# Side-chain replacements in an antibody Fv against a LytR/AlgR response regulator

The target is a LytR/AlgR family response regulator transcription factor from Eubacterium aggregans, possibly a single domain of it: MSNEWDVLKENEYFPYTCGRETYLYMQKQIEDYRRRSDKLLVHIGKRSCFLKTESILFVEANRHHCIVRQVADRVEIDESITELSVGLPKHFLRVHRSFIINLYYIERLDYGRASLGHGIEVPIPKQRYREIKETVIARLGEIGLALDGQVVDS

The starting Fv, numbered sequentially along each chain: VH: QVQLQQPGAELVRPGASVKLSCKASGYTFTRYDINWFKQRPDQGLEWIGRILPHIGLVHYNQKFKDKAILTVDRSSSTAYMQLSSLTSEDSAVYYCTRMGYPSGSGNVKDYWGQGTSVTVSS VL: DVVMTQTPLSLPVSLGDQASISCRSSQTLQLFNSNNLLHWYLQKPGQSPKLLIYKVSNRASGVPDRFSGSGSGTDFTLKISRVEAEDLGVYFCSQTFLWPITFGGGTKLEIK

Modelled complex:
Amino acid sequence: MSNEWDVLKENEYFPYTCGRETYLYMQKQIEDYRRRSDKLLVHIGKRSCFLKTESILFVEANRHHCIVRQVADRVEIDESITELSVGLPKHFLRVHRSFIINLYYIERLDYGRASLGHGIEVPIPKQRYREIKETVIARLGEIGLALDGQVVDS
Amino acid sequence: QVQLQQPGAELVRPGASVKLSCKASGYTFTRYDINWFKQRPDQGLEWIGRILPHIGLVHYNQKFKDKAILTVDRSSSTAYMQLSSLTSEDSAVYYCTRMGYPSGSGNVKDYWGQGTSVTVSS
Amino acid sequence: DVVMTQTPLSLPVSLGDQASISCRSSQTLQLFNSNNLLHWYLQKPGQSPKLLIYKVSNRASGVPDRFSGSGSGTDFTLKISRVEAEDLGVYFCSQTFLWPITFGGGTKLEIK
């Protein structure tokens, strides 16, 4: 266990150190906030940037980099899709060698694709569809979500 | 049958707030996002924002960030939009929608409420 | 924001004529898999908009086959092969590729 307490004091909205009970209360408030607005550190050339994870629909591999598709824009980042997948919250799932999706946006899972809304679809390998379907359902259960009814094969 | 029911009209005073409702039926409310649109006769359709009912996550058009608040009540399958600090520029028809494009099963339809006509007058 | 430009703004026709409406986007609407997230709506007087064509060329449920869409990238076209009275109203193109979702200014299809 590294400097979790110190990091919260330095990088969060709390201007000073409090007693243990107050600190635990503040830590819970920070965790609740982060559950709603987690940020992802990425690199674009020499710049370090924070991306708001709740605004990310999916990530696409692009050669040795990634394109992060947010709701309002696309941004190419230096990380590979494998590097990025290690640091993402549990509501992200790699469903394809070239794609990570945000399960908060999933509407439907069909044979060969996942629908994220507004006509946005991400491919799912047909040969591994059953495996990926089961993984999606399990991960949704872990994060307290469920697809309405059953996942429909096309 | 999928339906989104909106009240037909609201008459409000300048400076007030109004909370518009969108009652969903005929489908599982938490599975689809709800989008809101504004339409004025001399201007086209404008997207206000969308809400994911299962987690309450909202994305706003920046133009409406300080004007509209989108919420849901999952127990009643109802989406709400609160408009604040009303002016004559807010007089419009407001639609809620369930926009969906199919995965290839052939039954492709979006669903729009009938719209609520908001009139801001003194 | 993605700007959607429709032409013409008004399209007077006689019943039975072919109609063609153009829509241009300020940037590509093409997703990685050649899907273009461009859609067409019809709004009849006193009614809500109603989806006609989704993803460029796919007809929504119940839409007659006299409606067809084409195009890619930034240039898109809606065609009506034989205009009927029920087709009159305002047509909008719309994009869902980037948010905010944006619409063209509309094309009013009306009788000469």

None of these binders has been made or assayed; all structures and binding effects are predictions.

## VH Asn35 to Gly and VL Phe32 to Tyr

This double mutant is predicted to destabilize the complex severely, leaving no reliable binding mode. Glycine cannot make the hydrogen bond from VH Asn35 to target His118. Tyrosine adds a hydroxyl where VL Phe32 packs against a largely nonpolar patch, including target Phe58, Phe99 and Pro123. Either could be responsible, and the starting design is retained.

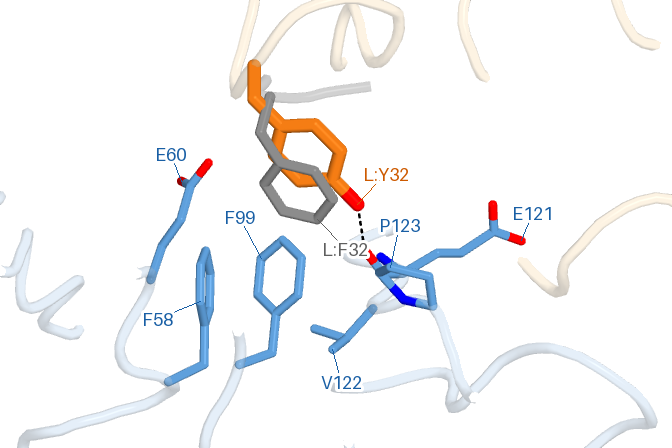
VL Phe32 to Tyr near target Phe58, Phe99 and Pro123, with the old side chain gray, the new one orange and target residues blue. In every panel, a dashed line is a polar contact in that particular model; the discussion ignores those that don't recur across predictions.

## VL Leu31 to Glu and VL Phe97 to Leu

Predicted affinity increases, making this the best design so far. VL Leu31 only grazes the target, whereas glutamate packs against target Phe58 and forms a salt bridge with Arg69. At VL 97, leucine gives up packing on target Arg74 but keeps the backbone hydrogen bond to Arg69. The new charge pair is a plausible source of the gain, though neither replacement is tested alone.

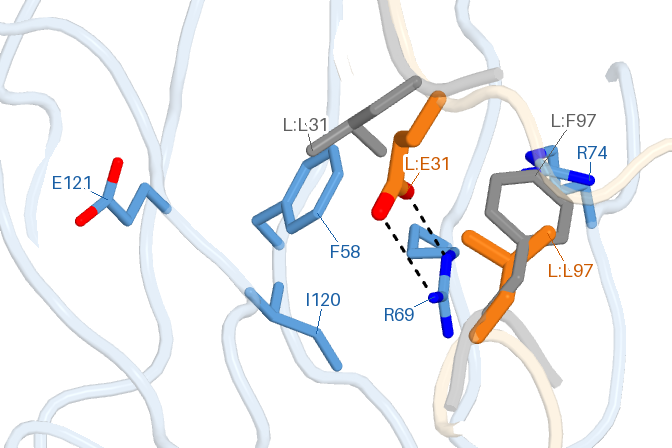
VL Leu31 to Glu and VL Phe97 to Leu beside target Phe58, Arg69 and Arg74.

## VH Leu52 to Ile and VL Phe32 to Leu

The pair is predicted to be harmless, but offers no gain and is not kept. VH 52 shifts its packing from target Tyr104 to Tyr105. VL Leu32 loses contact with target Glu60 while still covering Phe58 and Phe99, suggesting that this patch does not require an aromatic partner.

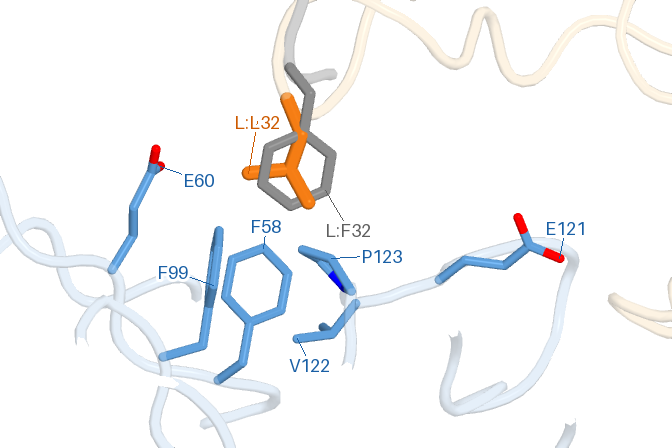
VL Phe32 to Leu near target Phe58, Glu60 and Phe99.

## VL Glu31 to Asp

The modelled interface deteriorates sharply, and the Fv no longer docks convincingly. Aspartate keeps the charge but is one methylene shorter. Glutamate's length is probably needed to reach target Arg69 while lying against Phe58, and it stays.

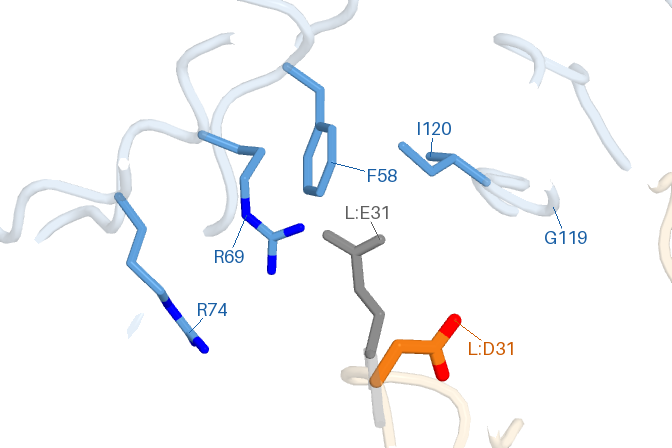
VL Glu31 to Asp near target Phe58, Arg69 and Arg74.

## VL Leu97 to Tyr

Predicted affinity is essentially unchanged, so leucine remains. Tyrosine preserves the backbone hydrogen bond to target Arg69 and adds a hydrogen bond to Arg74. Such a bond may bring little net benefit when water can satisfy the same groups.

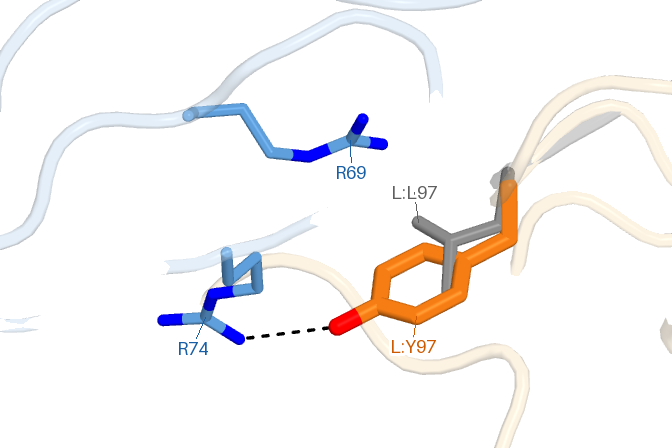
VL Leu97 to Tyr beside target Arg69 and Arg74.

## VH Arg50 to Val, VH His59 to Asp and VH Ser105 to Thr

Together these are predicted to be very harmful, with no dependable placement of the Fv, and are dropped. VH Arg50 and His59 both pack on target Tyr105; the histidine also hydrogen-bonds to it and contacts Val71. Shorter side chains could uncover this surface. VH Ser105 merely brushes target Arg113, but its share of the effect cannot be separated.

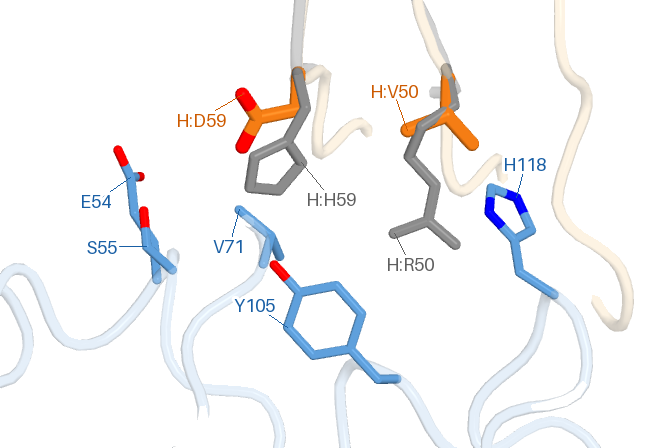
VH His59 to Asp and VH Arg50 to Val, superimposed on the earlier design's pose near target Val71, Tyr105 and His118.

## VH Asn35 to His

Predicted affinity falls steeply, no clear binding mode emerges, and asparagine is retained. Its amide hydrogen-bonds to target His118. Histidine can also form hydrogen bonds, but its larger ring probably cannot reproduce that geometry.

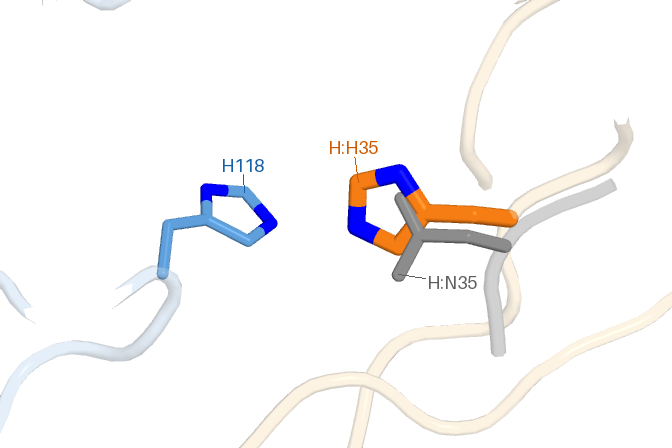
VH Asn35 to His beside target His118.

## VH Pro102 to Arg, VH Ser105 to Arg and VL Leu37 to Phe

This mutant is predicted to destabilize the complex greatly and is set aside without a trustworthy model. VH Pro102 and Ser105 lie near target Arg108 and Arg113, respectively, so added arginines may meet repulsion. Phenylalanine may also crowd target Gly119 and Ile120, where VL Leu37 packs.

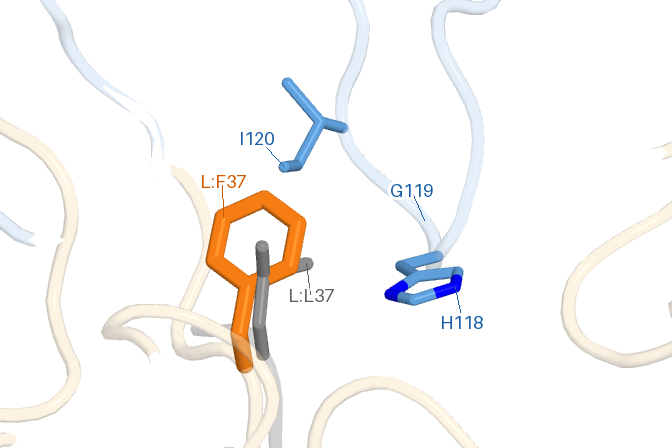
VL Leu37 to Phe, overlaid on the earlier design's pose near target Gly119 and Ile120.

## VH Pro102 to Met

The replacement is predicted to be strongly harmful, leaving the docking uncertain, and is discarded. Proline makes only glancing contact with target Arg108 and Glu121, so lost contacts explain little. A long side chain may not fit at this point in CDR-H3.

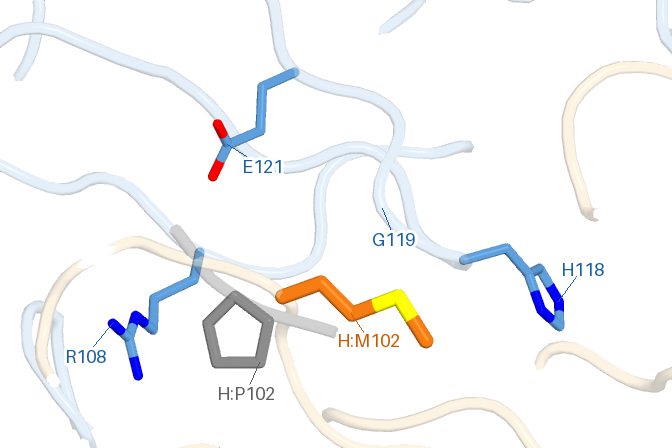
VH Pro102 to Met near target Arg108 and Glu121.

## VH Tyr101 to Phe and VL Glu31 to Asp

The modelled interface deteriorates drastically, with no well-defined complex, and neither change is kept. Phenylalanine preserves the ring that VH Tyr101 lays against target His118 and Gly119. Since VL Asp31 is highly damaging alone, this mutant says little about the tyrosine hydroxyl.

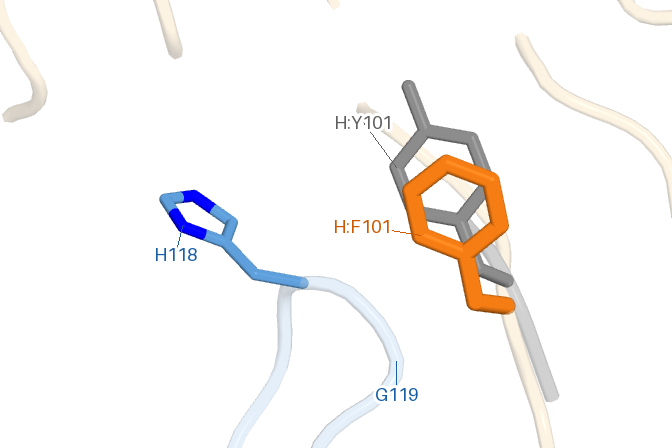
VH Tyr101 to Phe beside target His118 and Gly119.

## VH Met99 to Leu

The modelled interface improves, and this becomes the best design so far. Methionine has no persistent target contact, while leucine lightly touches target His118. Elsewhere, VH Arg31 loses packing on target Leu147 and Asp148. These contacts hardly explain the gain; the less flexible leucine may fit the base of CDR-H3 better.

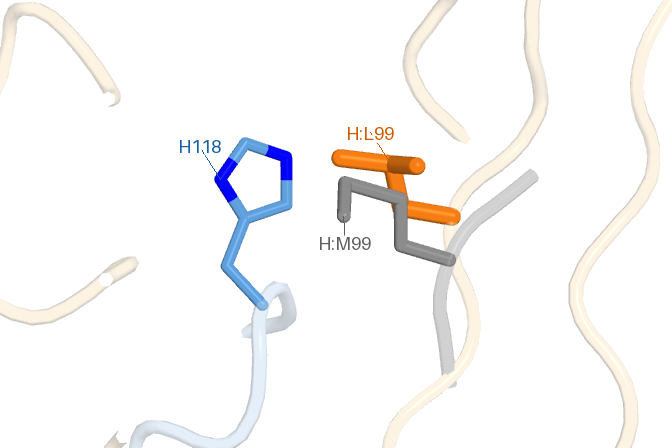
VH Met99 to Leu near target His118.

## VH Leu99 to Phe

Predicted affinity decreases, so leucine stays. Phenylalanine packs more fully on target His118, and some contacts appear elsewhere. However, VH Tyr101 loses its packing on His118, and VH Ser103 loses contact with target Arg113 and Glu121. The ring seems to gain its place at the expense of the rest of the loop.

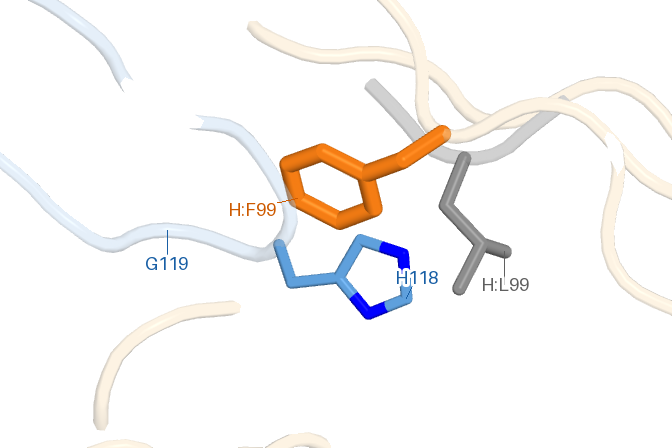
VH Leu99 to Phe near target His118 and Gly119.

## VH Gly104 to Tyr

Tyrosine is predicted to destabilize the complex severely, yielding no credible docking, and is not adopted. The glycine sits just within reach of target Arg108 and Arg113. A bulky ring may clash there, or the loop may need backbone angles that favor glycine.

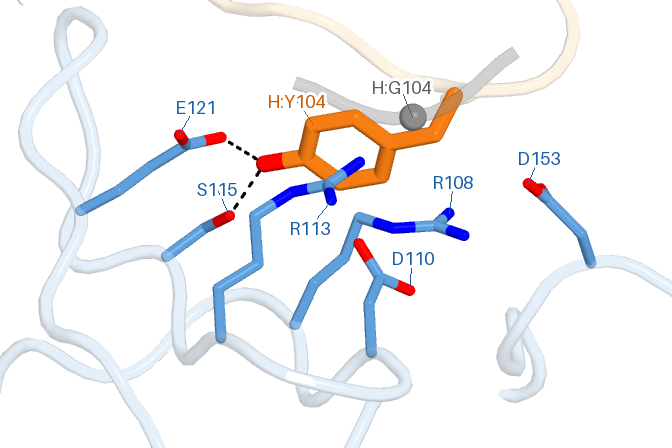
VH Gly104 to Tyr near target Arg108, Asp110 and Arg113.

## VH Asp33 to Ser, VH Pro102 to Ser and VL Trp99 to Leu

Predicted affinity increases greatly, and all three enter the best design so far. VH Ser33 removes a negative charge close to target Glu107, although it gives up aspartate's hydrogen bond to His118. VH Ser102 makes only light contacts, with target Arg108, Ser115 and Glu121. VL Leu99 loses tryptophan's packing and hydrogen bond with His118, but keeps its packing and backbone hydrogen bond with target Val71.

Meanwhile, VH Arg50 gains a hydrogen bond to target His118, and VH Arg31 and His54 gain bonds to the backbone of target Glu107 and Tyr104, respectively. Relief of repulsion and rearrangement around His118 are plausible causes, but no single replacement can be credited.

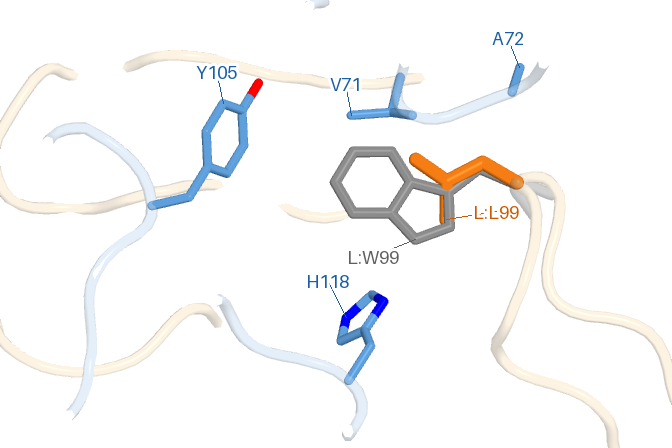
VL Trp99 to Leu near target Val71, Tyr105 and His118.

## VH Thr28 to Val and VH Ser33 to Val

The modelled interface is about as good as before, and the pair is not kept. VH Val28 packs on target Asp148, which threonine only skims. VH Val33 lightly touches target His118, and VL Asn35 gains a hydrogen bond to the backbone of target Gly119. VH 33 apparently does not need a hydroxyl.

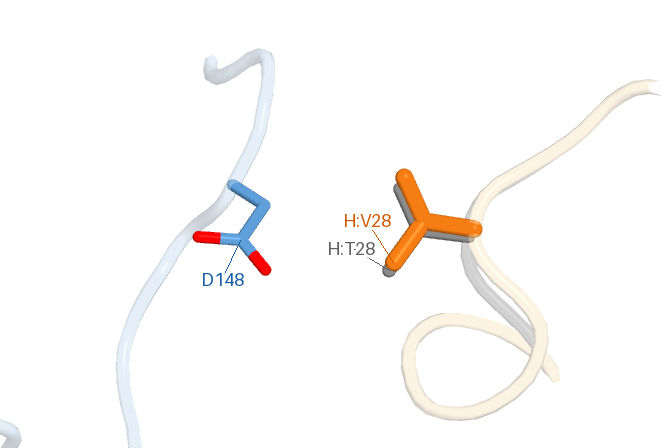
VH Thr28 to Val beside target Asp148.

## VH Thr28 to Arg

Arginine is predicted to be harmless but no better, so threonine remains. It packs on target Gly149 and Gln150 without forming a salt bridge to Asp148. This position seems tolerant of quite different side chains.

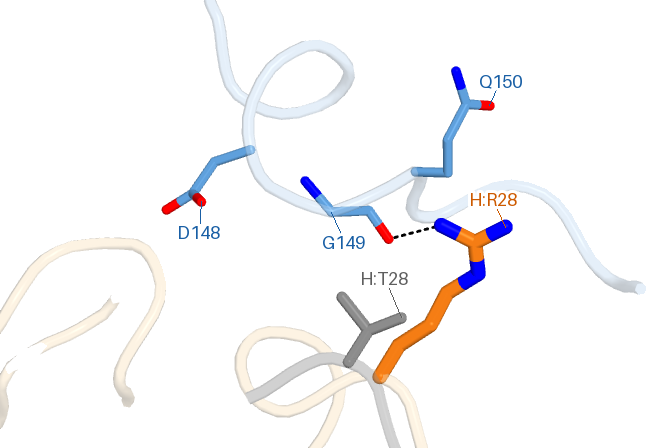
VH Thr28 to Arg near target Asp148, Gly149 and Gln150.

## VH Arg31 to Trp, VH Leu52 to Gln and VL Glu31 to Asp

Predicted affinity drops sharply, the binding mode becomes unreliable, and the mutant is dropped. VH Arg31 hydrogen-bonds to the backbone of target Glu107 and packs on Leu147 and Val151, while VH Leu52 packs on target Tyr105. VL Glu31 by now forms salt bridges with both target Arg69 and Arg74. Shortening it could alone account for the loss, so the VH replacements cannot be judged.

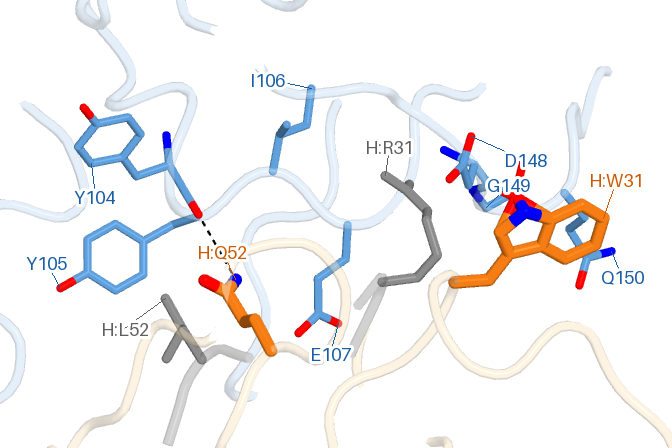
VH Arg31 to Trp and VH Leu52 to Gln near target Tyr105, Glu107 and Asp148.

## What this target wants from a binder

The best design overall carries VH Ser33, Leu99 and Ser102 with VL Glu31, Leu97 and Leu99. Its modelled interface is well defined and greatly improved over the start.

Its sequence is: VH: QVQLQQPGAELVRPGASVKLSCKASGYTFTRYSINWFKQRPDQGLEWIGRILPHIGLVHYNQKFKDKAILTVDRSSSTAYMQLSSLTSEDSAVYYCTRLGYSSGSGNVKDYWGQGTSVTVSS VL: DVVMTQTPLSLPVSLGDQASISCRSSQTLQEFNSNNLLHWYLQKPGQSPKLLIYKVSNRASGVPDRFSGSGSGTDFTLKISRVEAEDLGVYFCSQTLLLPITFGGGTKLEIK

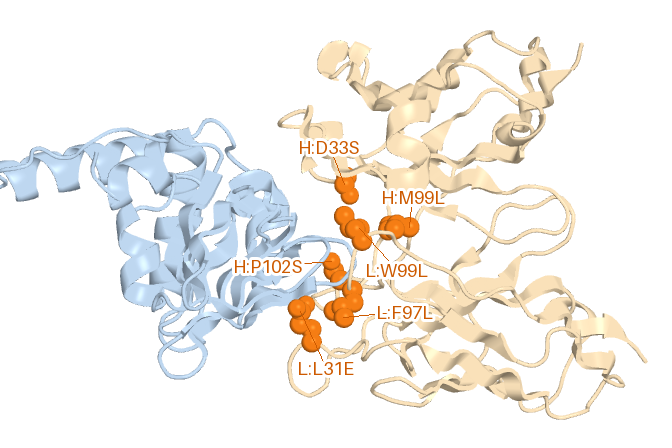
The final complex, with the target pale blue, the binder pale orange and side chains that differ from the start as orange spheres.

The predictions favor a close fit around target His118, with hydrogen bonds from VH Asn35, VH Arg50 and VL Thr96, packing from VH Tyr101, and leucine rather than methionine or phenylalanine at VH 99. They favor glutamate at VL 31, long enough to reach target Arg69 and Arg74, while VL Lys55 pairs with target Glu121.

Nonpolar side chains at VL 32 and VH 52 cover target Phe58 and Phe99, and Tyr105, respectively. VH Arg50 and His59 also lie against that tyrosine. VL 97 and 99 make backbone hydrogen bonds that survive side-chain changes, and VH 28 is permissive.

The best-ranked models have a small, uncharged residue at VH 33, near target Glu107, and compact residues at VH 102 and 104. The predictions argue against aspartate at VL 31, histidine at VH 35, and long or bulky side chains at VH 102 and 104.